# Designing a nanobody against a stress-response A/B barrel protein

The target is a stress-response A/B barrel domain-containing protein from Pezizomycotina.

Target sequence: MAANTVVHIVLLQFTEGTASDAVKPLCDAFIKLKDTCIHPETQKPYILSIKGGFDNSIEDLQHGYTHAFVLEFATTWDRDYYVEKDPAHQVFKGALKAGGLANVTVVDFTDGVY

Starting nanobody sequence: EVQLVESGGGLVQPGGSLTLSCAASGSISDLYVVAWYRQAPGKKRELVAGILGGDFIFYMDSVKGRFTISRDNAKNSVYLQMNSLRAEDTAVYYCAALELRGGRVTFYWGQGTLVTVSS

Folding the sequences together gives this model.
Amino acid sequence: MAANTVVHIVLLQFTEGTASDAVKPLCDAFIKLKDTCIHPETQKPYILSIKGGFDNSIEDLQHGYTHAFVLEFATTWDRDYYVEKDPAHQVFKGALKAGGLANVTVVDFTDGVY
Amino acid sequence: EVQLVESGGGLVQPGGSLTLSCAASGSISDLYVVAWYRQAPGKKRELVAGILGGDFIFYMDSVKGRFTISRDNAKNSVYLQMNSLRAEDTAVYYCAALELRGGRVTFYWGQGTLVTVSS
């Protein structure tokens, strides 16, 4: 039986009127983290997948969030390292905050654990 | 493999200006991130400004409008122009870079240069 993955969900709200020339590069940089986030022991990428995009929901339940990103990790250790230590992630967070981010919400779960 | 050497720090009065330089031992055109951090006495090191993905320039709120980051690829140098300096800008300033080469990712730090803003 395969080990359960950890799913990391990030909802981003960019301030109304934020220029698209600021948002697109930040979204590209988020996706690039799959390449730039490196496991300290193996020296290889440890994020299993990143998907994300502009909200296109139709139920008016997005509560002001404009973008969503979903990351998958093999273990809680990998997720914890990403959150707390990874220098590529830390730089990205700084750029994201400076780039007009009004709000962020994060929800994590281990797949299949309720 | 890439070495970063900061210079240009010193003592300056409030309202004054300084330009920090960061010389890299290799081409900076291949660096995915170049950035300036600072660490004030008793505080954690904090990001100040950066260039992401070659052309996305950003500033943290504490310095926006007063500091300007730039780079000169021909001279393999990154600069931080600091204007309207305040006492709270006193810190050791560090140049940092993230190199992405052939699937390898390396984060480099310079040795730091001290900026003191006092009357």

All structures and effects on binding described here are computed predictions, not laboratory measurements.

## Step 1: Y32D

With each chain numbered sequentially, the binder's Y32 lies in CDR1, where it rests against K32 and T36 on a target helix. What happens when Y32D puts a negative charge near that lysine?

The variant ranks far worse than the start, which remains the incumbent, the best design so far. No reliable pose emerges. A short, charged aspartate probably cannot replace the broad packing surface of a tyrosine ring.

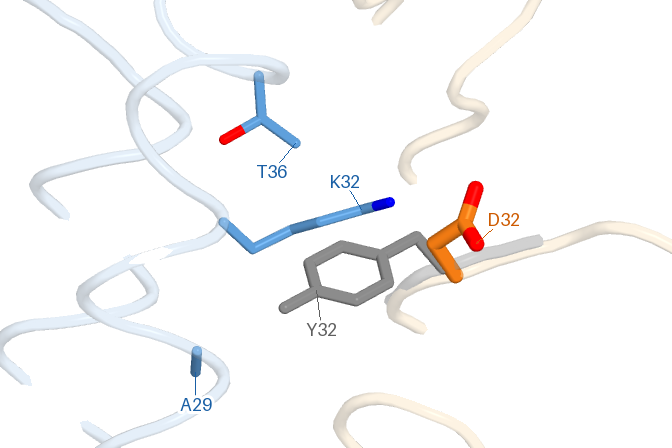
Y32D laid onto the earlier design's pose, with the old side chain in gray, the new one in orange and target residues A29, K32 and T36 in blue. These views use one predicted model apiece and draw its polar contacts as dashes; some don't hold up in repeat predictions, and the text doesn't count them.

## Step 2: Y32A and V105Y

Y32A removes the ring that meets target K32 and T36, while V105Y adds one in CDR3, where valine touches target T36 and I38. How does the exchange fare?

It scores far below the incumbent and cannot be placed on the target with confidence. Lost packing at binder position 32, crowding at 105 or both could be responsible.

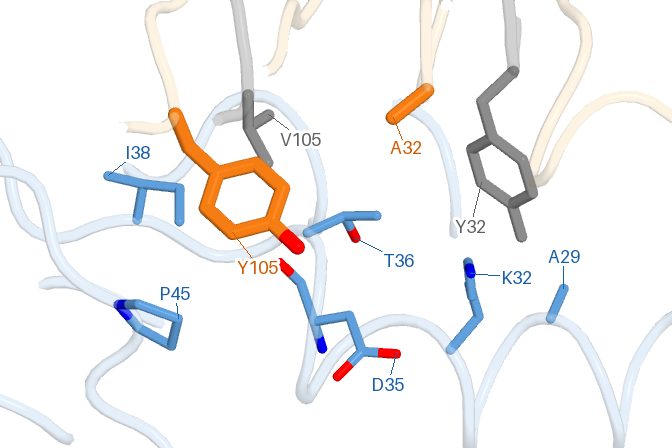
Y32A and V105Y, with target residues including K32, T36 and I38.

## Step 3: Y32F

Y32F keeps the ring that lies against target K32 and T36 and removes only its hydroxyl. What does that do?

This design is predicted to bind far worse, again with an uncertain pose, so Y32 stays. The ring alone appears insufficient. The hydroxyl may suit these polar neighbors or help shape CDR1, but the tyrosine's modelled contacts show only packing and leave the size of the loss unexplained.

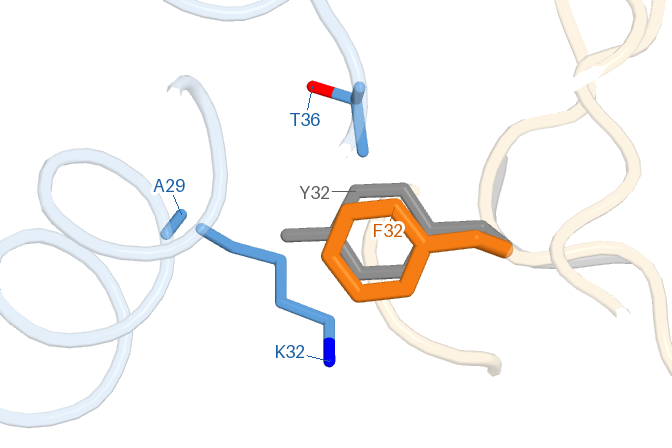
Y32F beside target residues A29, K32 and T36.

## Step 4: V105K and F107N

In CDR3, V105 contacts target T36 and I38, and F107 lies against target P87. What follows when V105K and F107N make both side chains polar?

The pair ranks far worse and is dropped. With no dependable pose, the reason is an inference: the target's isoleucine and proline side chains offer no hydrogen bonds to repay polar groups for shedding water. Either mutation could account for the loss.

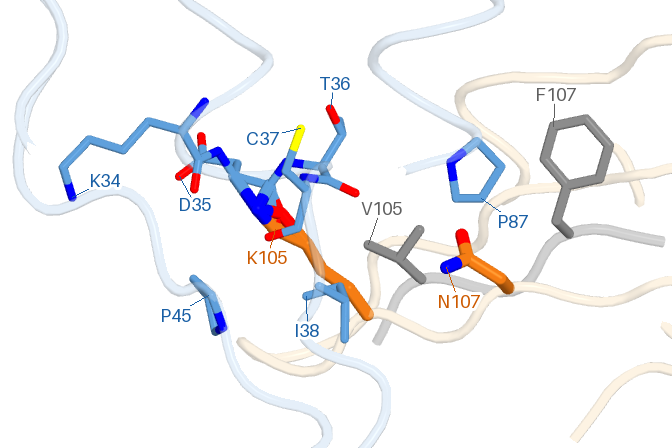
V105K and F107N, with target residues including T36, I38 and P87.

## Step 5: F56Y

F56 in CDR2 sits against a helical patch formed by target A22, P25 and L26. How does F56Y, which adds a hydroxyl, compare?

It scores above the start and becomes the incumbent. Y56 keeps P25 and L26 but no longer touches A22. The hydroxyl may be more comfortable facing water while the ring covers the nonpolar patch, although no new contact explains the gain.

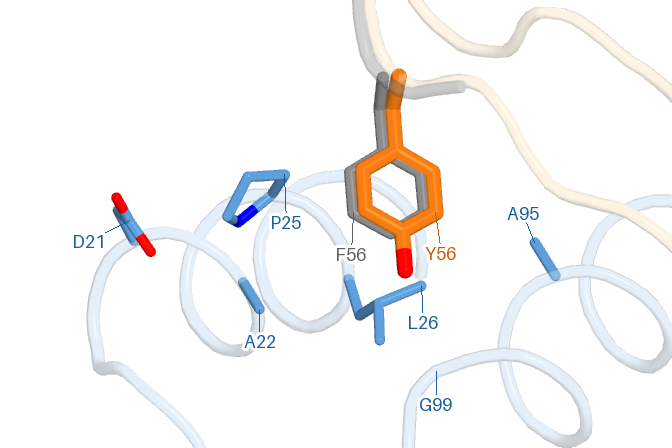
F56Y, with target residues including A22, P25 and L26.

## Step 6: Y32E and Y56W

Y32E places a glutamate where tyrosine meets target K32 and T36, and Y56W enlarges the ring on target P25 and L26. Where does this combination land?

It is expected to be a weaker binder than the incumbent, and both tyrosines stay. E32 only grazes K32 and T36, whereas W56 keeps P25 and L26 and also reaches target A95 and G99. Elsewhere, binder L47 picks up target G94, and binder L52 moves from target A29 to A95. Poorer packing at position 32 may outweigh these additions, but the tryptophan's own effect is unknown.

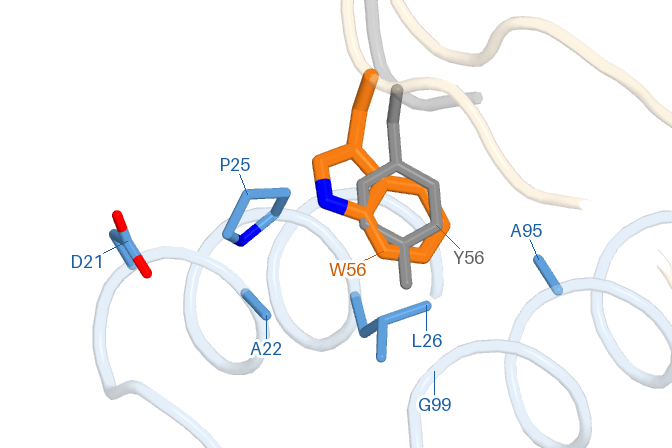
Y56W, with target residues including P25, L26, A95 and G99.

## Step 7: Y32E and F107L

In the incumbent, F107 touches target V91 as well as P87, and Y32 still meets target K32 and T36. What if Y32E is paired with F107L, a smaller hydrophobic residue?

The design ranks worse, so neither mutation is kept. E32 packs only against T36, and L107 only against P87. Binder K64 gains a hydrogen bond to the backbone of target A98, while binder L52 loses target A29. Both replacements seem to cover less surface than the rings did, though their shares of the loss cannot be separated.

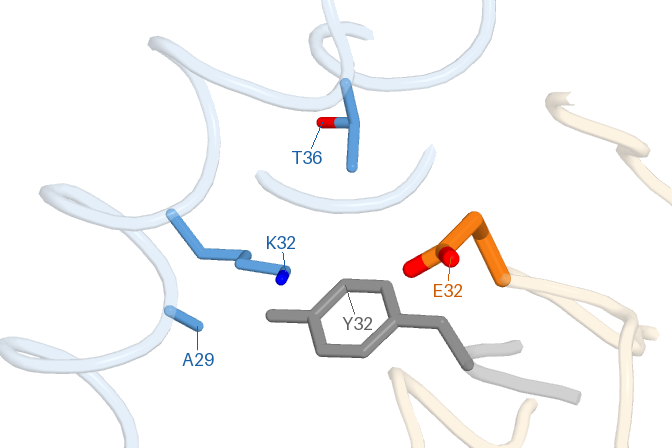
Y32E beside target residues A29, K32 and T36.

## Step 8: L100I

The incumbent's L100, in CDR3, just brushes target K32, D35 and T36. What comes of L100I, which moves the side chain's branch closer to the backbone?

The two designs rank about the same, and leucine stays. I100 settles against T36 with no clear benefit, which suggests that this position is indifferent to the shape difference between the two isomers.

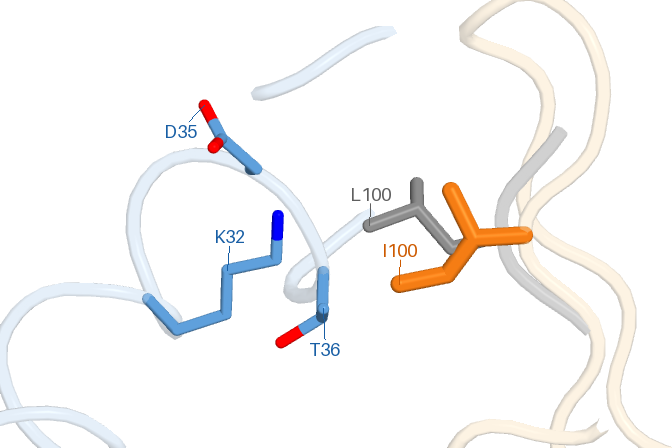
L100I near target residues K32, D35 and T36.

## Step 9: L52I

L52 in CDR2 leans on target A29. How does the same exchange, L52I, play out here?

The variant is predicted to bind better and takes over as the incumbent, carrying Y56 with it. I52 contacts target V91 instead of A29. Its branching probably directs it toward a nonpolar spot already touched by binder V33 and F107, filling out a hydrophobic cluster.

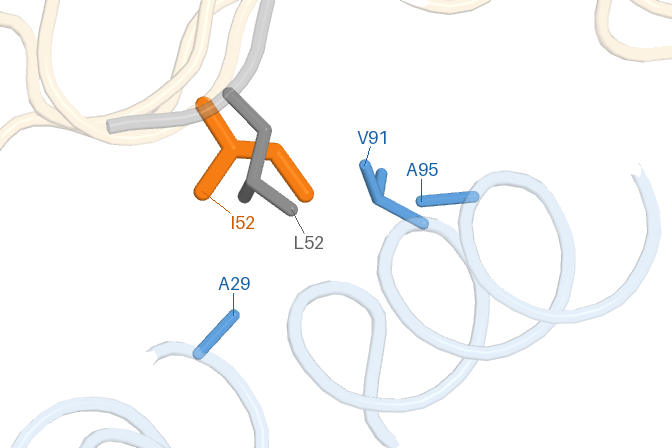
L52I with target residues A29, V91 and A95.

## Step 10: G103V

G103 in CDR3 makes no lasting contact with the target. What is the effect of G103V, which adds a branched side chain and restricts the backbone?

It scores about level with the incumbent and is not adopted. The valine also finds no steady partner, so its added hydrophobic surface presumably goes unused.

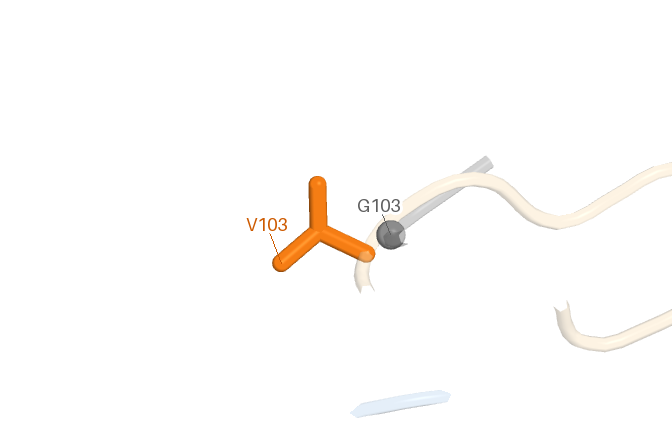
G103V, with no target residue close enough to be drawn.

## Step 11: V105L

Binder V105 sits against the target's helical T36 and loop residue I38. What does V105L, still hydrophobic but one carbon larger, bring?

This variant is expected to be a far weaker binder, and the incumbent stands. No trustworthy pose is found. Because the chemistry hardly changes, size or shape is the likely cause: space here may be tight. That would also fit the earlier designs carrying tyrosine or lysine at 105, although each had a second mutation.

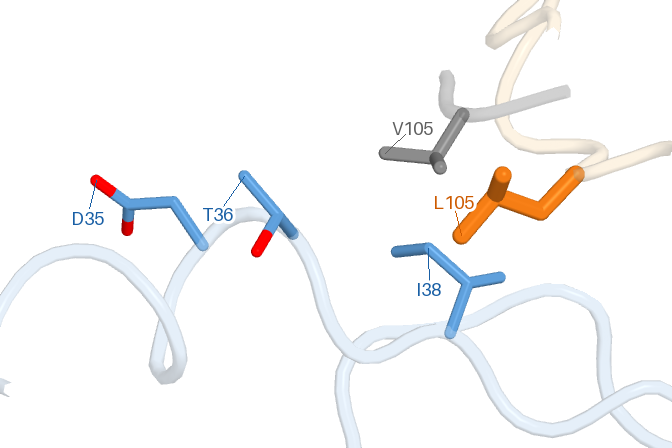
V105L beside target residues D35, T36 and I38.

## Step 12: I52V

Binder I52 now rests on target V91. How does I52V do, with the same branch point and one carbon fewer?

It scores below the incumbent, so isoleucine remains. V52 makes only glancing contact with target A29 and V91, apparently because it is too short to pack well against either.

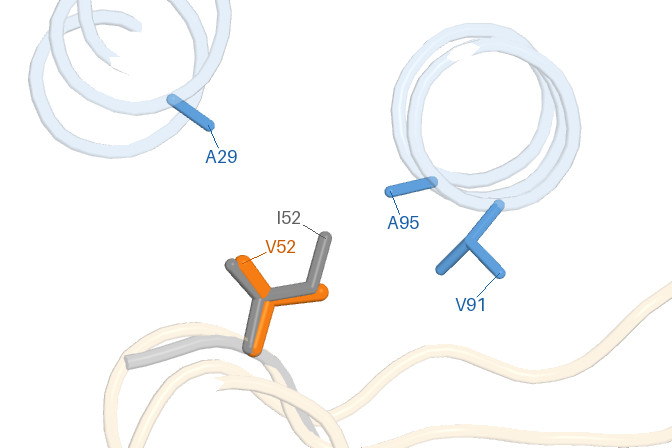
I52V with target residues A29, V91 and A95.

## Step 13: F107S

The ring of binder F107 spans target P87 and V91. What happens when F107S substitutes a small, polar serine?

The design is predicted to bind worse, and F107 is retained. Serine loses V91 and scarcely reaches P87. As a single mutation, this supports what the earlier pairs could only suggest: that this nonpolar stretch of helix favors a broad hydrophobic partner.

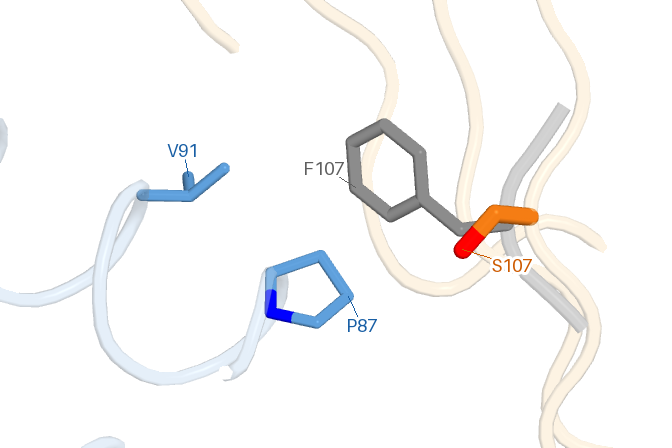
F107S beside target residues P87 and V91.

## Step 14: I52W

I52W replaces the isoleucine on target V91 with a large, flat double ring. How does the design respond?

It ranks far worse, leaving the incumbent in place, and its position on the target is uncertain. Tryptophan is probably too bulky. Taken with the leucine and valine results, this points to a space that needs a particular size and shape, best matched by isoleucine among those tried.

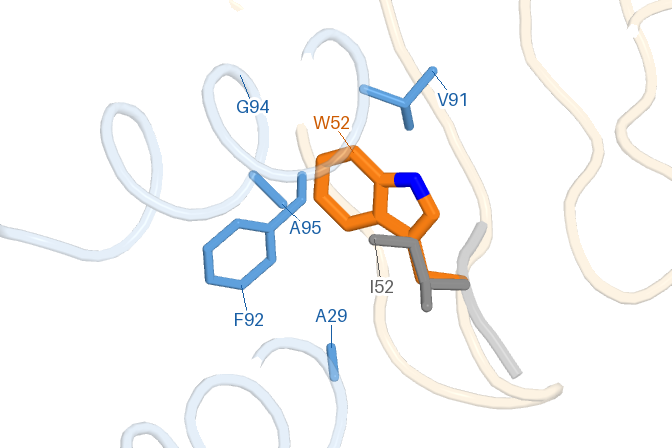
I52W laid onto the earlier design's pose, with target residues including A29, V91, F92 and A95.

## Step 15: Y59K

Y59 in CDR2 only skims target A98. What does Y59K do by exchanging its ring for a flexible, positively charged chain?

Predicted binding is essentially unchanged, and the incumbent keeps its tyrosine. K59 touches A98 just as lightly, so this position probably lies at the rim of the interface, where a charge can stay in water.

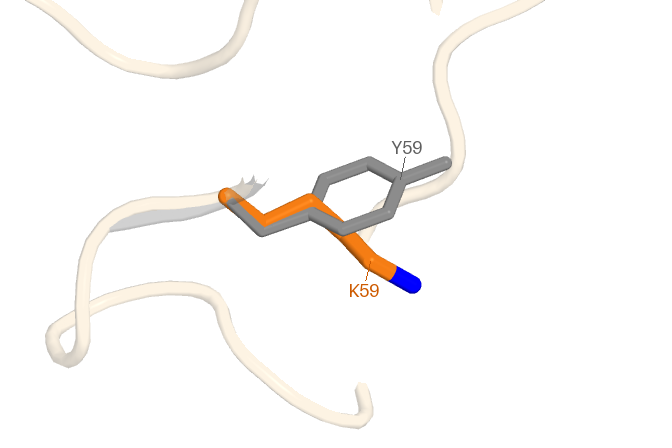
Y59K, with no target residue near enough to be drawn.

## Step 16: V33I and V105A

V33 in CDR1 touches target V91, and V105 in CDR3 touches target T36 and I38. What results when V33I adds a carbon to one and V105A trims the other?

The pair ranks better and becomes the incumbent. Both new residues keep the same partners, so the contacts alone do not explain the gain. Isoleucine may fill the space around V91 more fully, and alanine may ease the tight fit suggested by V105L. Neither mutation is tested alone, so neither can take the credit.

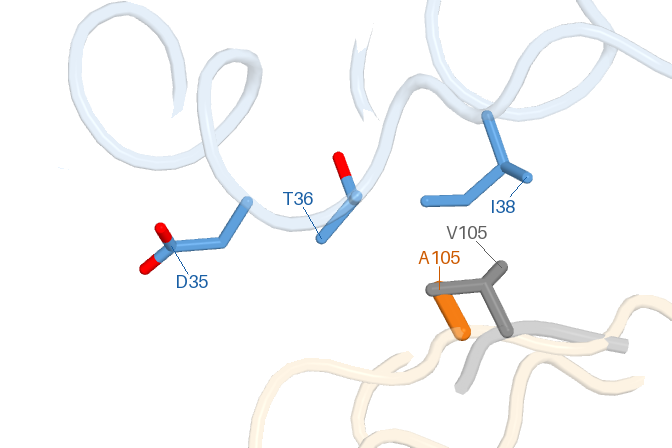
V105A beside target residues D35, T36 and I38.

## The final design

The best design overall carries V33I, L52I, F56Y and V105A. It ranks far better than the start, and its interface is predicted with confidence.

Final sequence: EVQLVESGGGLVQPGGSLTLSCAASGSISDLYIVAWYRQAPGKKRELVAGIIGGDYIFYMDSVKGRFTISRDNAKNSVYLQMNSLRAEDTAVYYCAALELRGGRATFYWGQGTLVTVSS

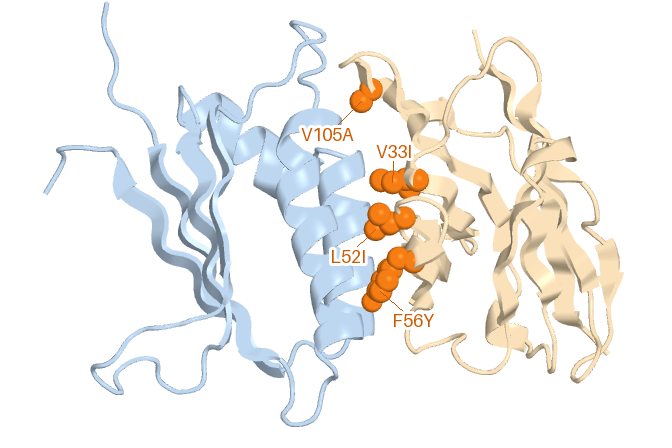
The whole final complex, with the target in pale blue, the binder in pale orange and the side chains that differ from the start as orange spheres.

## What this target wants from a binder

The predictions favor closely fitted, mostly hydrophobic packing against the target's helices. Target V91 is the hub, touched by binder I33, I52, F58 and F107. Position 52 does best with isoleucine, and 107 with a phenylalanine that also covers target P87. Binder F58 extends to target G94, A95 and A98, and framework M60 meets G94, though neither position is varied.

Around target K32, T36 and I38, the predictions favor tyrosine at binder position 32 and a small nonpolar residue at 105, either valine or, together with I33, alanine. Binder L98, also unvaried, lies against T36. Over target P25 and L26, position 56 does better with tyrosine than with phenylalanine.

The modelled results argue against replacing Y32, even with phenylalanine, against enlarging 105, against valine or tryptophan at 52, and against a small polar residue at 107. The mutations tried at 59, 100 and 103 make little difference. Where the binder packs closely, however, even one carbon added, removed or moved can change predicted binding.